# Substitutions in a nanobody against a TrmB-domain protein

The target is a protein from Thermoplasmata containing the N-terminal domain of the transcription regulator TrmB.

Target sequence: MFTWIFGENPFVKVLDFMTDHLDYDYSVSDIAEYSEVSRPSVYRVLPALLEKGIIAKTREVGNSTMYKLDTGNSVVRQMLKFDFELSRLIAESEKVPQATVQKTSAKKNARPQTRHSGVATFS

The binder is a 115-residue nanobody, starting from this sequence: QVQLVESGGGLVQAGGSLRLSCAASGFTTRVHNRYWYRQAPGKEREWVAAIMVVLDITEYADSVKGRFTISRDNAKNTVYLQMNSLKPEDTAVYYCYVFQGRQYWGQGTQVTVSA

The predicted pose of the binder on its target:
């Protein structure tokens, strides 16, 4: 959603990924892979997101720090509401496709890989 | 394959009820926002109802407030639209919609309300 309105820069791509995958925590490597942003760029983006309380550190898994969207933060809750309302406005565009099945980028819907070892399950 | 599948449509007399379902599958995470739209013959598609699971928000178009109720089953990644006190003007194809990286639309389910 945020990439649709704000563009495809590393900050927006990471934010968009974390917002779409709010049920799980992710390592820097996961974030880089699934948001399609280089690891150095993720390391540059994360401090601002942490400082603003948009993401939070959740746990350590081996040598990896895990990060998650902080849905308890009031700014984050407003961002999620904005995303909710913008998605409706996009649906009301005259250019909306009618297809019942659309091919998706697997990277936008990525789940944590098994080598993260954390039990982060959802249906 | 990412899919949205609507079901529960049919023919019903005015004043009757139907419950529509929208099952989401193939998404790697829970779908947090779900939208119902409808399109009657010769008319533009219009928004009907929406649910945002994380903030527990439901919203309705004025034309359906008090008659339609949206609900969810998170374990099944499914939302429902309970449609009560149906009117002939509710006749339409009802679509489930999600935006997650891009737009996803279901095939639609026909609802026909006879006078």
């Amino acid at each position: 959603m945020f990439t649709w309105i704000f563009g495809e820069n590393p900050f927006v791509k990471v934010l968009d990924f974390m917002t779409d995958h709010l049920d799980y925590d992710y390592s820097v490597s996961d974030i880089a892979e699934y948001s399609e942003v280089s690891r150095p760029s993720v390391y540059r983006v994360l401090p601002a997101l942490l400082e603003k309380g948009i993401i939070a550190k959740t746990r350590e898994v081996g040598n990896s720090t895990m990060y998650k969207l902080d849905t308890g933060n009031s700014v984050v809750r407003q961002m999620l509401k904005f995303d909710f309302e913008l998605s409706r406005l996009i649906a009301e565009s005259e250019k909306v496709p009618q297809a019942t099945v659309q091919k998706t980028s697997a990277k936008k819907n990525a789940r944590p890989q098994t080598r993260h070892s954390g039990v982060a399950t959802f249906s | 394959q990412v899919q949205l599948v609507e079901s529960g449509g049919g023919l019903v007399q005015a004043g009757g009820s139907l419950r529509l379902s929208c099952a989401a599958s193939g998404f790697t995470t829970r779908v947090h926002n779900r939208y119902w739209y409808r399109q009657a013959p010769g008319k533009e598609r219009e928004w009907v109802a929406a649910i945002m699971v994380v903030l527990d928000i439901t919203e309705y178009a004025d034309s359906v407030k008090g008659r339609f109720t949206i609900s969810r089953d998170n374990a099944k990644n499914t939302v429902y639209l309970q449609m009560n006190s149906l009117k002939p003007e509710d006749t339409a194809v009802y679509y489930c919609y999600v935006f997650q990286g891009r737009q996803y639309w279901g095939q639609g389910t026909q609802v026909t309300v006879s006078a």

The site combines a helical stretch of the target, roughly Arg77 to Glu92, with a short segment from Asp20 to Asp23. Numbering runs sequentially along each chain, without an antibody scheme.

Structures and effects on binding are all computed, not measured. Each design makes two substitutions in the reference, the best binder so far, which is initially the starting sequence.

## Y35R and G101D

Do Y35R and G101D do anything to predicted binding? Yes, they weaken it.

In CDR1, Tyr35 lies against target Phe84, Ser87 and Arg88 and hydrogen-bonds to the Phe84 backbone. Arginine keeps that bond and adds one to Ser87, but binder Tyr37 and Trp47 lose their hold on Arg88. A positive charge may sit poorly beside that target arginine. Asp101 in CDR3 only grazes the target.

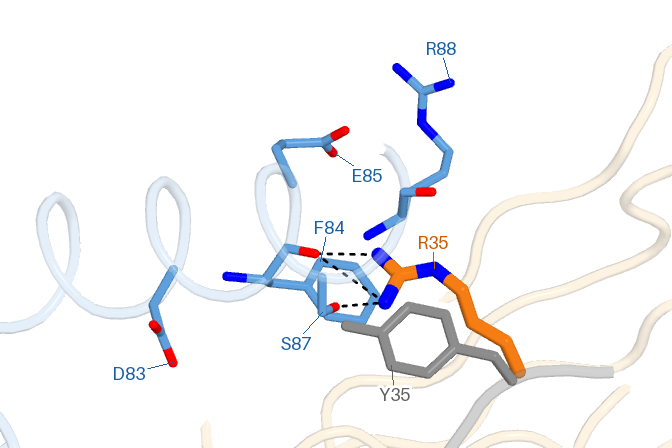
Y35R near Phe84, Ser87 and Arg88, with the old side chain gray, the new one orange and target residues blue. Here and below, any dashes link polar atoms that lie close in one sampled model; some don't hold up in repeat predictions, and the text doesn't count them.

## H32T and I57T

Say we engineer in H32T and I57T. Is the prediction a gain, a loss or no real change? A loss.

Thr32 touches target Leu22, as histidine does, while Thr57 in CDR2 gives up a faint contact with target Phe84. Such small differences do not readily explain the result.

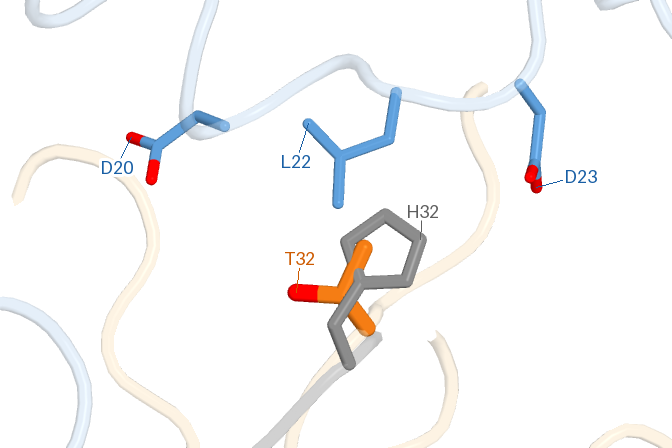
H32T beside target Asp20, Leu22 and Asp23.

## R30W and A50P

I need a binder predicted to be at least as good as the reference. Does R30W with A50P clear that bar? No, it falls far short.

No reliable pose emerges, so the new contacts are unknown. Tryptophan cannot reproduce Arg30's salt bridge to target Asp23, and proline may distort the strand where Ala50 meets target Phe84.

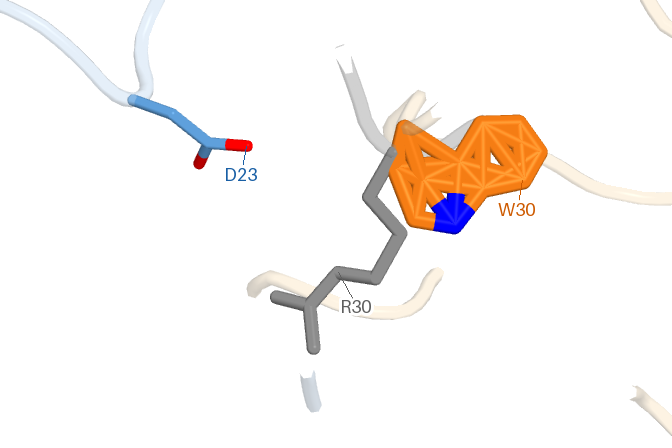
R30W with target Asp23.

## H32Y and F99Y

Do H32Y and F99Y change modelled binding at all? Yes, they strengthen it, and this design becomes the reference.

His32 simply rests on target Leu22. Tyr32 covers both Leu22 and Asp23, hydrogen-bonding to their backbones and to the Asp23 side chain. In CDR3, Tyr99 keeps phenylalanine's contact with target Met1 but loses Ser87 and Ile90. The new bonds make Tyr32 the likelier contributor, though neither substitution is tested alone.

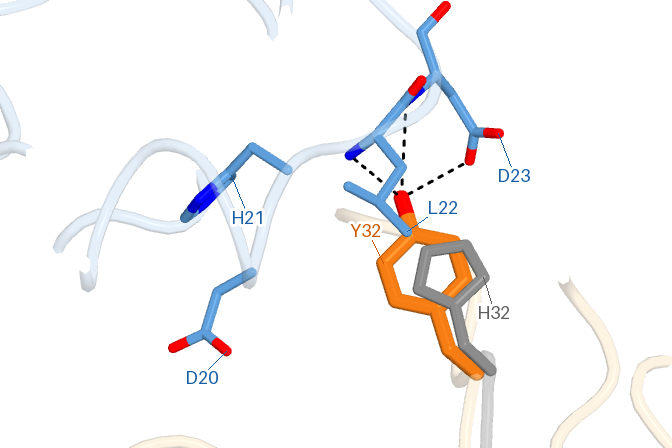
H32Y beside target Asp20 through Asp23.

## R30P and Y35M

Suppose we introduce R30P and Y35M. Should we expect a gain, a loss or neither? A loss.

Pro30 still touches target Asp23, and now Phe122, but cannot form a salt bridge. Met35 retains tyrosine's packing partners without its bond to the target's Phe84 backbone. The binder shifts, and nonpolar contact seems a poor substitute for these two polar links.

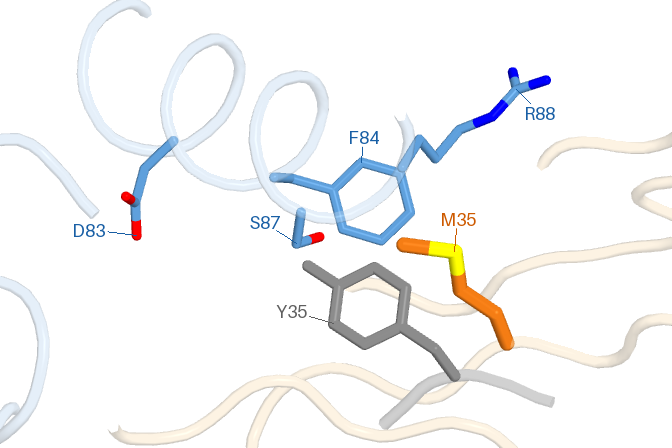
Y35M beside target Phe84, Ser87 and Arg88.

## V54I and L55F

Is the variant with V54I and L55F predicted to be at least as good as the reference? Yes, it roughly matches it, though the reference stays.

In CDR2, Ile54 keeps valine's contact with target Leu22, while Phe55 keeps leucine's with Arg77 and adds Leu80. The pose adjusts, and binder Trp105 leaves target Val96. This patch appears to accept larger hydrophobic side chains without rewarding them.

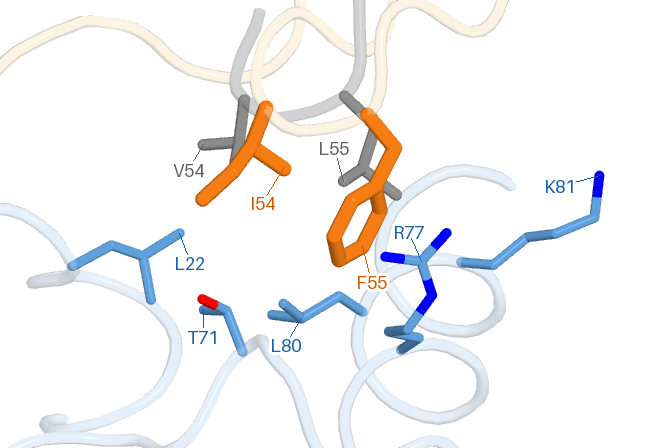
V54I and L55F near target Leu22, Arg77 and Leu80.

## Y32W and M52L

Do Y32W and M52L have any effect on predicted binding? Yes, they weaken it greatly.

Trp32 retains only the contact with target Leu22, losing all of tyrosine's hydrogen bonds. In CDR2, Leu52 keeps methionine's contact with target Phe84 but not Leu80. Binder Thr29 and Arg30 pick up bonds to target Asp23, apparently too little to replace what tyrosine provides.

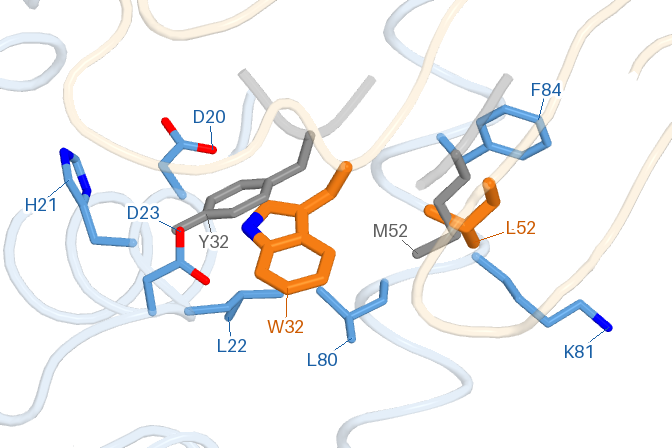
Y32W and M52L with target Leu22, Asp23, Leu80 and Phe84.

## F27P and Y97K

Say we build in F27P and Y97K. Does the model give a gain, a loss or no real change? A loss.

Pro27 reaches target Asn109, where phenylalanine has no stable contact. Lys97 preserves tyrosine's bond to the target's Ser87 backbone and its contact with Ala91, and adds a bond to the Ser87 side chain. The pose moves and binder Trp105 loses target Val96, but the contacts offer no clear cause.

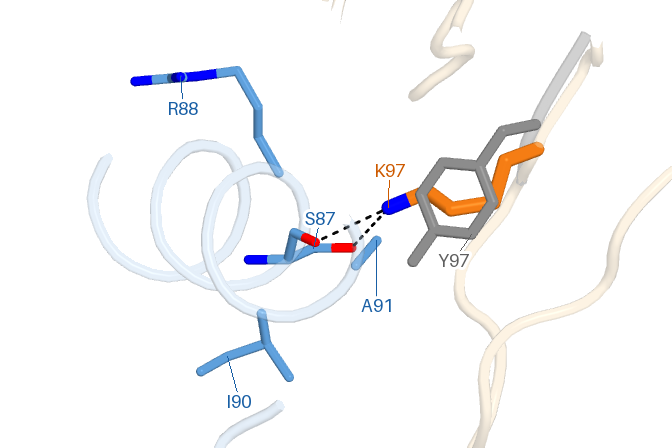
Y97K beside target Ser87 and Ala91.

## T28W and T29I

I want to match the reference or better. Are T28W and T29I expected to manage that? No, they fall short.

Thr28 only brushes the target's tail, while Thr29 rests on target His21. In the shifted pose, Trp28 takes over His21 and Ile29 has no steady partner. The bulkier pair may seat CDR1 less well, despite a new salt bridge between binder Glu59 and target Arg88.

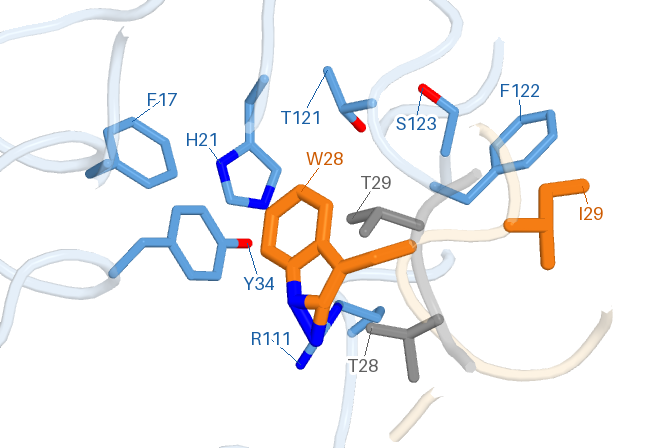
T28W and T29I with target residues including Phe17 and His21.

## Y32G and Y35V

Do Y32G and Y35V alter computed binding? Yes, they weaken it sharply.

Gly32 loses its grip on target Leu22 and Asp23 entirely. Val35 touches only target Phe84, giving up the backbone bond and the contacts with Ser87 and Arg88. Removing both tyrosines probably loosens both parts of the site at once, and the binder repositions.

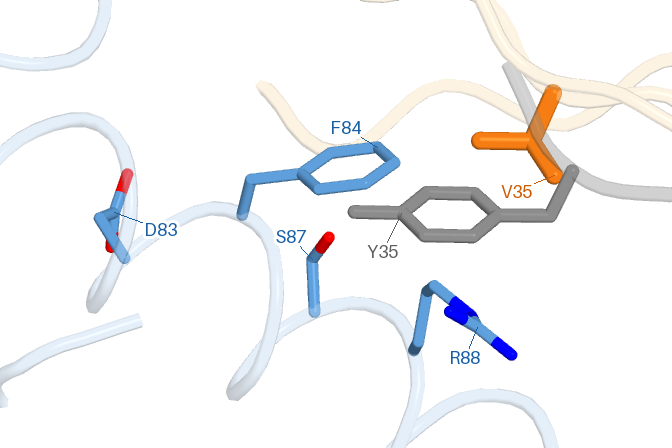
Y35V near target Phe84, Ser87 and Arg88.

## R30M and Y32F

Suppose we make R30M and Y32F. Predicted gain, loss or no real change? Loss.

Phe32 still covers target Leu22 and Asp23 but, lacking the hydroxyl, makes none of tyrosine's hydrogen bonds. Met30 trades the Asp23 salt bridge for a bond from its own backbone, and the pose shifts. This suggests that the segment needs polar partners as well as a ring, although the two effects cannot be separated.

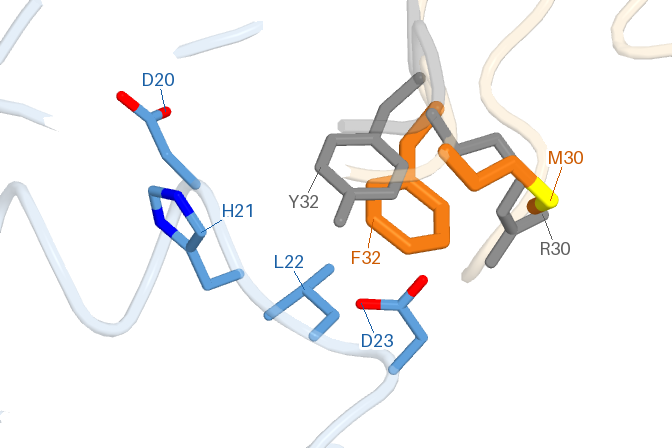
R30M and Y32F beside target Leu22 and Asp23.

## T28N and I57D

The reference sets the bar. Is a variant with T28N and I57D predicted to clear it? No, it misses by a wide margin.

Asn28, like threonine, only skims the target's tail. Ile57 lightly touches target Lys81 and Phe84, whereas Asp57 forms a salt bridge with Lys81 in a shifted pose. The contacts do not explain so large a drop, though stripping water from a carboxylate near Phe84 could be costly.

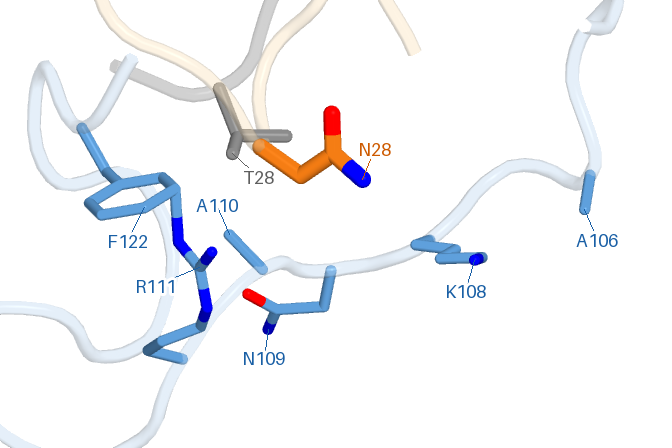
T28N near target Lys108, Asn109 and Ala110.

## N33W and Q103N

Do N33W and Q103N make any difference to predicted binding? Yes, they weaken it.

Asn103 keeps glutamine's hydrogen bond to target Glu94. Trp33 keeps asparagine's contact with target Phe84 and adds a bond to the Leu80 backbone. However, the binder shifts: its Met52 leaves target Phe84, Leu55 leaves Arg77, and Tyr37 swaps the Arg88 backbone for a bond to Glu92. The large indole may crowd its neighbors.

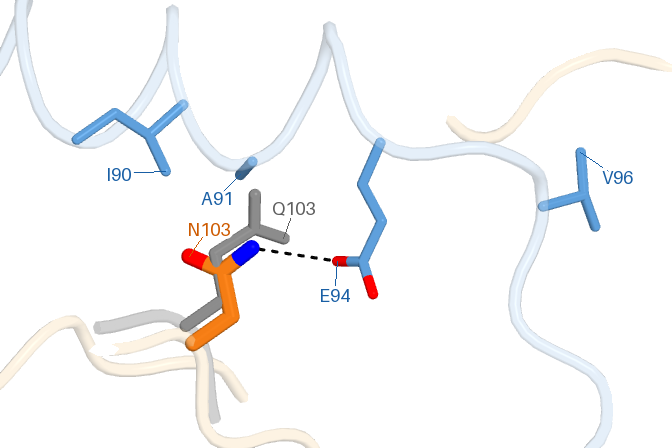
Q103N near target Ile90, Glu94 and Val96.

## R30F and Y97S

Say we engineer in R30F and Y97S. Is a gain, a loss or no real change expected? A large loss.

Phe30 forfeits the salt bridge and scarcely reaches target Asp23. Ser97, probably too short, loses both the bond to the target's Ser87 backbone and the contact with Ala91. Each part of the site loses an attachment, and the pose changes.

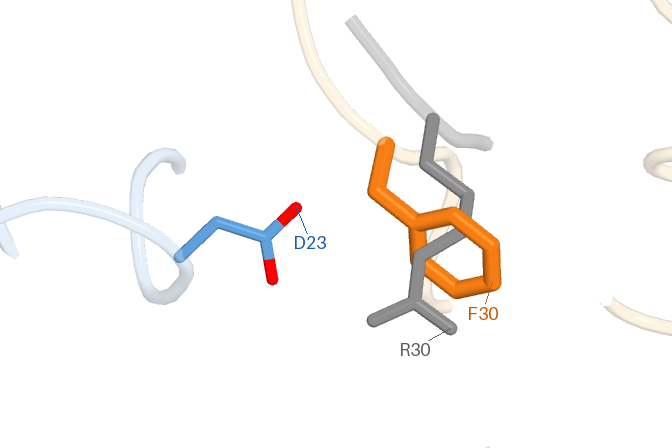
R30F with target Asp23.

## M52N and Q100R

I need predicted binding at least equal to the reference's. Do M52N and Q100R deliver it? Yes, they surpass it, giving a new reference.

In CDR3, Gln100 has no steady contact, but Arg100 lies against target Asp20, a good partner for its charge. Asn52 keeps target Phe84 and releases Leu80. As the pose shifts, binder Asn33 bonds to target Asp83, Thr29 meets Tyr24, and Thr28 meets Arg111. Either substitution could drive the improvement.

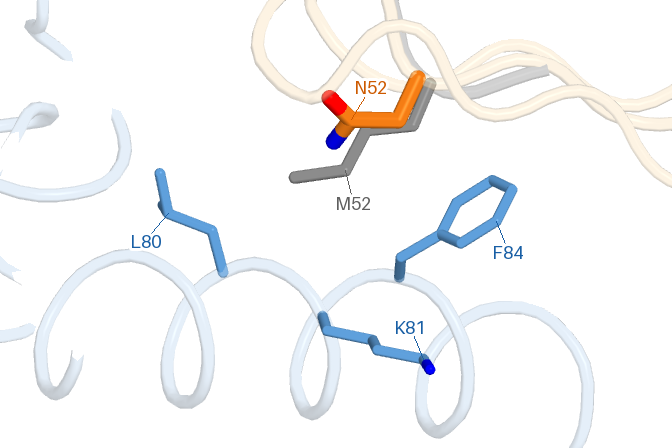
M52N beside target Leu80, Lys81 and Phe84.

## Y32L and Y35N

Do Y32L and Y35N affect modelled binding at all? Yes, they weaken it greatly.

In this reference, Tyr32 spans target Asp20, Leu22 and Asp23. Leu32 touches only Leu22 and makes no hydrogen bonds. Asn35 bonds to target Ser87 but loses tyrosine's packing and its bond to the Phe84 backbone. Each replacement seems to do only part of a tyrosine's job.

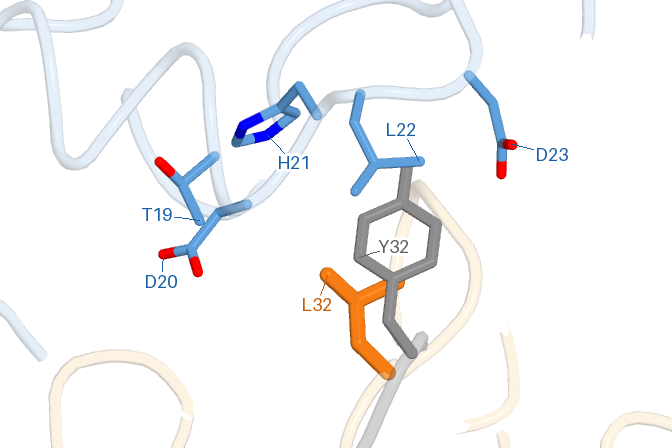
Y32L beside target Asp20, Leu22 and Asp23.

## T29V and Y32G

Suppose we put in T29V and Y32G. Is the computed result a gain, a loss or neither? A large loss.

Thr29 now bonds to the target's Asp20 backbone and touches His21 and Tyr24. Valine adds contact with target Tyr26 but has no hydroxyl for that bond. Gly32 makes just a backbone-to-backbone bond with Asp20. CDR1 probably loses too much anchoring, and in the shifted pose its Thr28 leaves the target's tail.

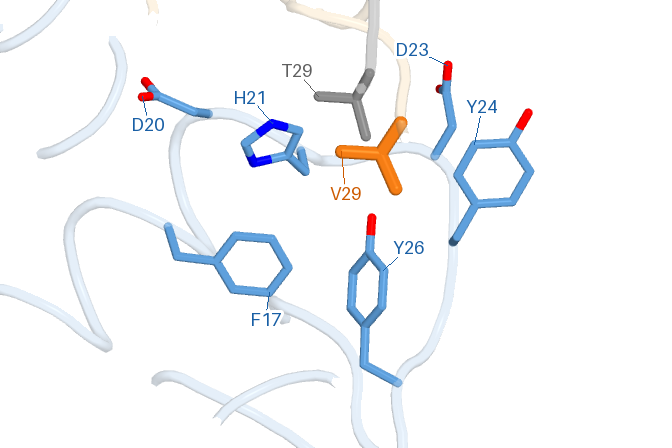
T29V near target Asp20, His21, Tyr24 and Tyr26.

## T29R and Y32M

Is the variant with T29R and Y32M predicted to reach the reference's standard? No, it falls far below.

Arg29, like valine, touches target His21, Tyr24 and Tyr26 without bonding to Asp20. Met32 lies against target Leu22 and Asp23 but forms none of tyrosine's hydrogen bonds, and the binder moves. Again, packing alone appears insufficient here.

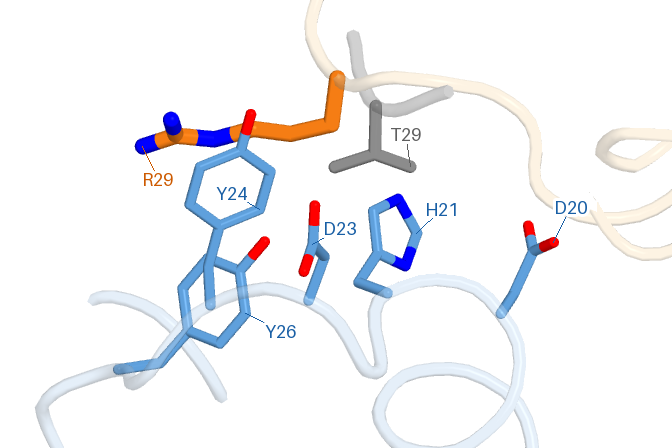
T29R near target Asp20, His21, Tyr24 and Tyr26.

## T29S and R34W

Do T29S and R34W do anything to predicted binding? Yes, they strengthen it, and both are kept.

Ser29 preserves threonine's bond to the target's Asp20 backbone and its contact with His21, while losing Tyr24. Neither arginine nor tryptophan at position 34 touches the target steadily. The contacts do not account for the gain; an effect within the nanobody itself is possible.

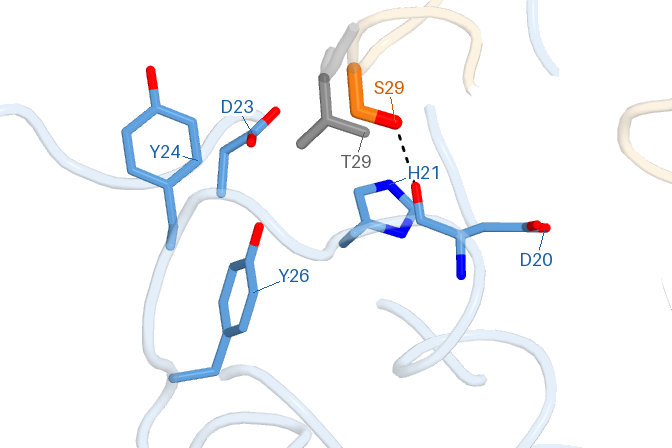
T29S near target Asp20, His21 and Tyr24.

## What this target wants from a binder

The best design carries T29S, H32Y, R34W, M52N, F99Y and Q100R. It is predicted to bind far better than the starting nanobody, and its interface is modelled with confidence.

Final sequence: QVQLVESGGGLVQAGGSLRLSCAASGFTSRVYNWYWYRQAPGKEREWVAAINVVLDITEYADSVKGRFTISRDNAKNTVYLQMNSLKPEDTAVYYCYVYRGRQYWGQGTQVTVSA

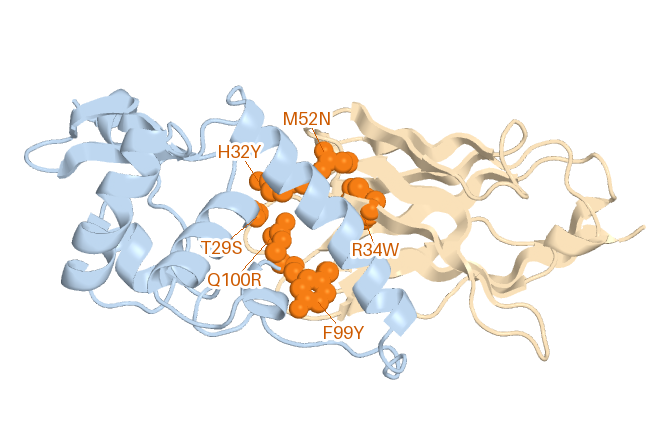
The final complex, with the target pale blue, the binder pale orange and side chains that differ from the start as orange spheres.

At the target's Asp20–Asp23 segment, the predictions favor hydrogen bonds and positive charge. Binder Tyr32 supplies both a ring and a hydroxyl, Ser29 bonds to the Asp20 backbone, and Arg30 and Arg100 form salt bridges with Asp23 and Asp20, respectively.

Along the helix, they favor tyrosines at binder positions 35, 37 and 97, which combine packing with bonds to the backbones of target Phe84, Arg88 and Ser87, respectively. Tyr37 itself is never varied. Compact residues at binder positions 33, 50 and 52 surround target Phe84, while positions 54 and 55 tolerate somewhat larger hydrophobic side chains.

The predictions argue against replacing binder Tyr32, Tyr35, Tyr97 or Arg30, and against tryptophan at 33 or aspartate at 57. An added contact, even a salt bridge, does not guarantee better predicted binding. Because the substitutions come in pairs, each of these preferences remains an inference.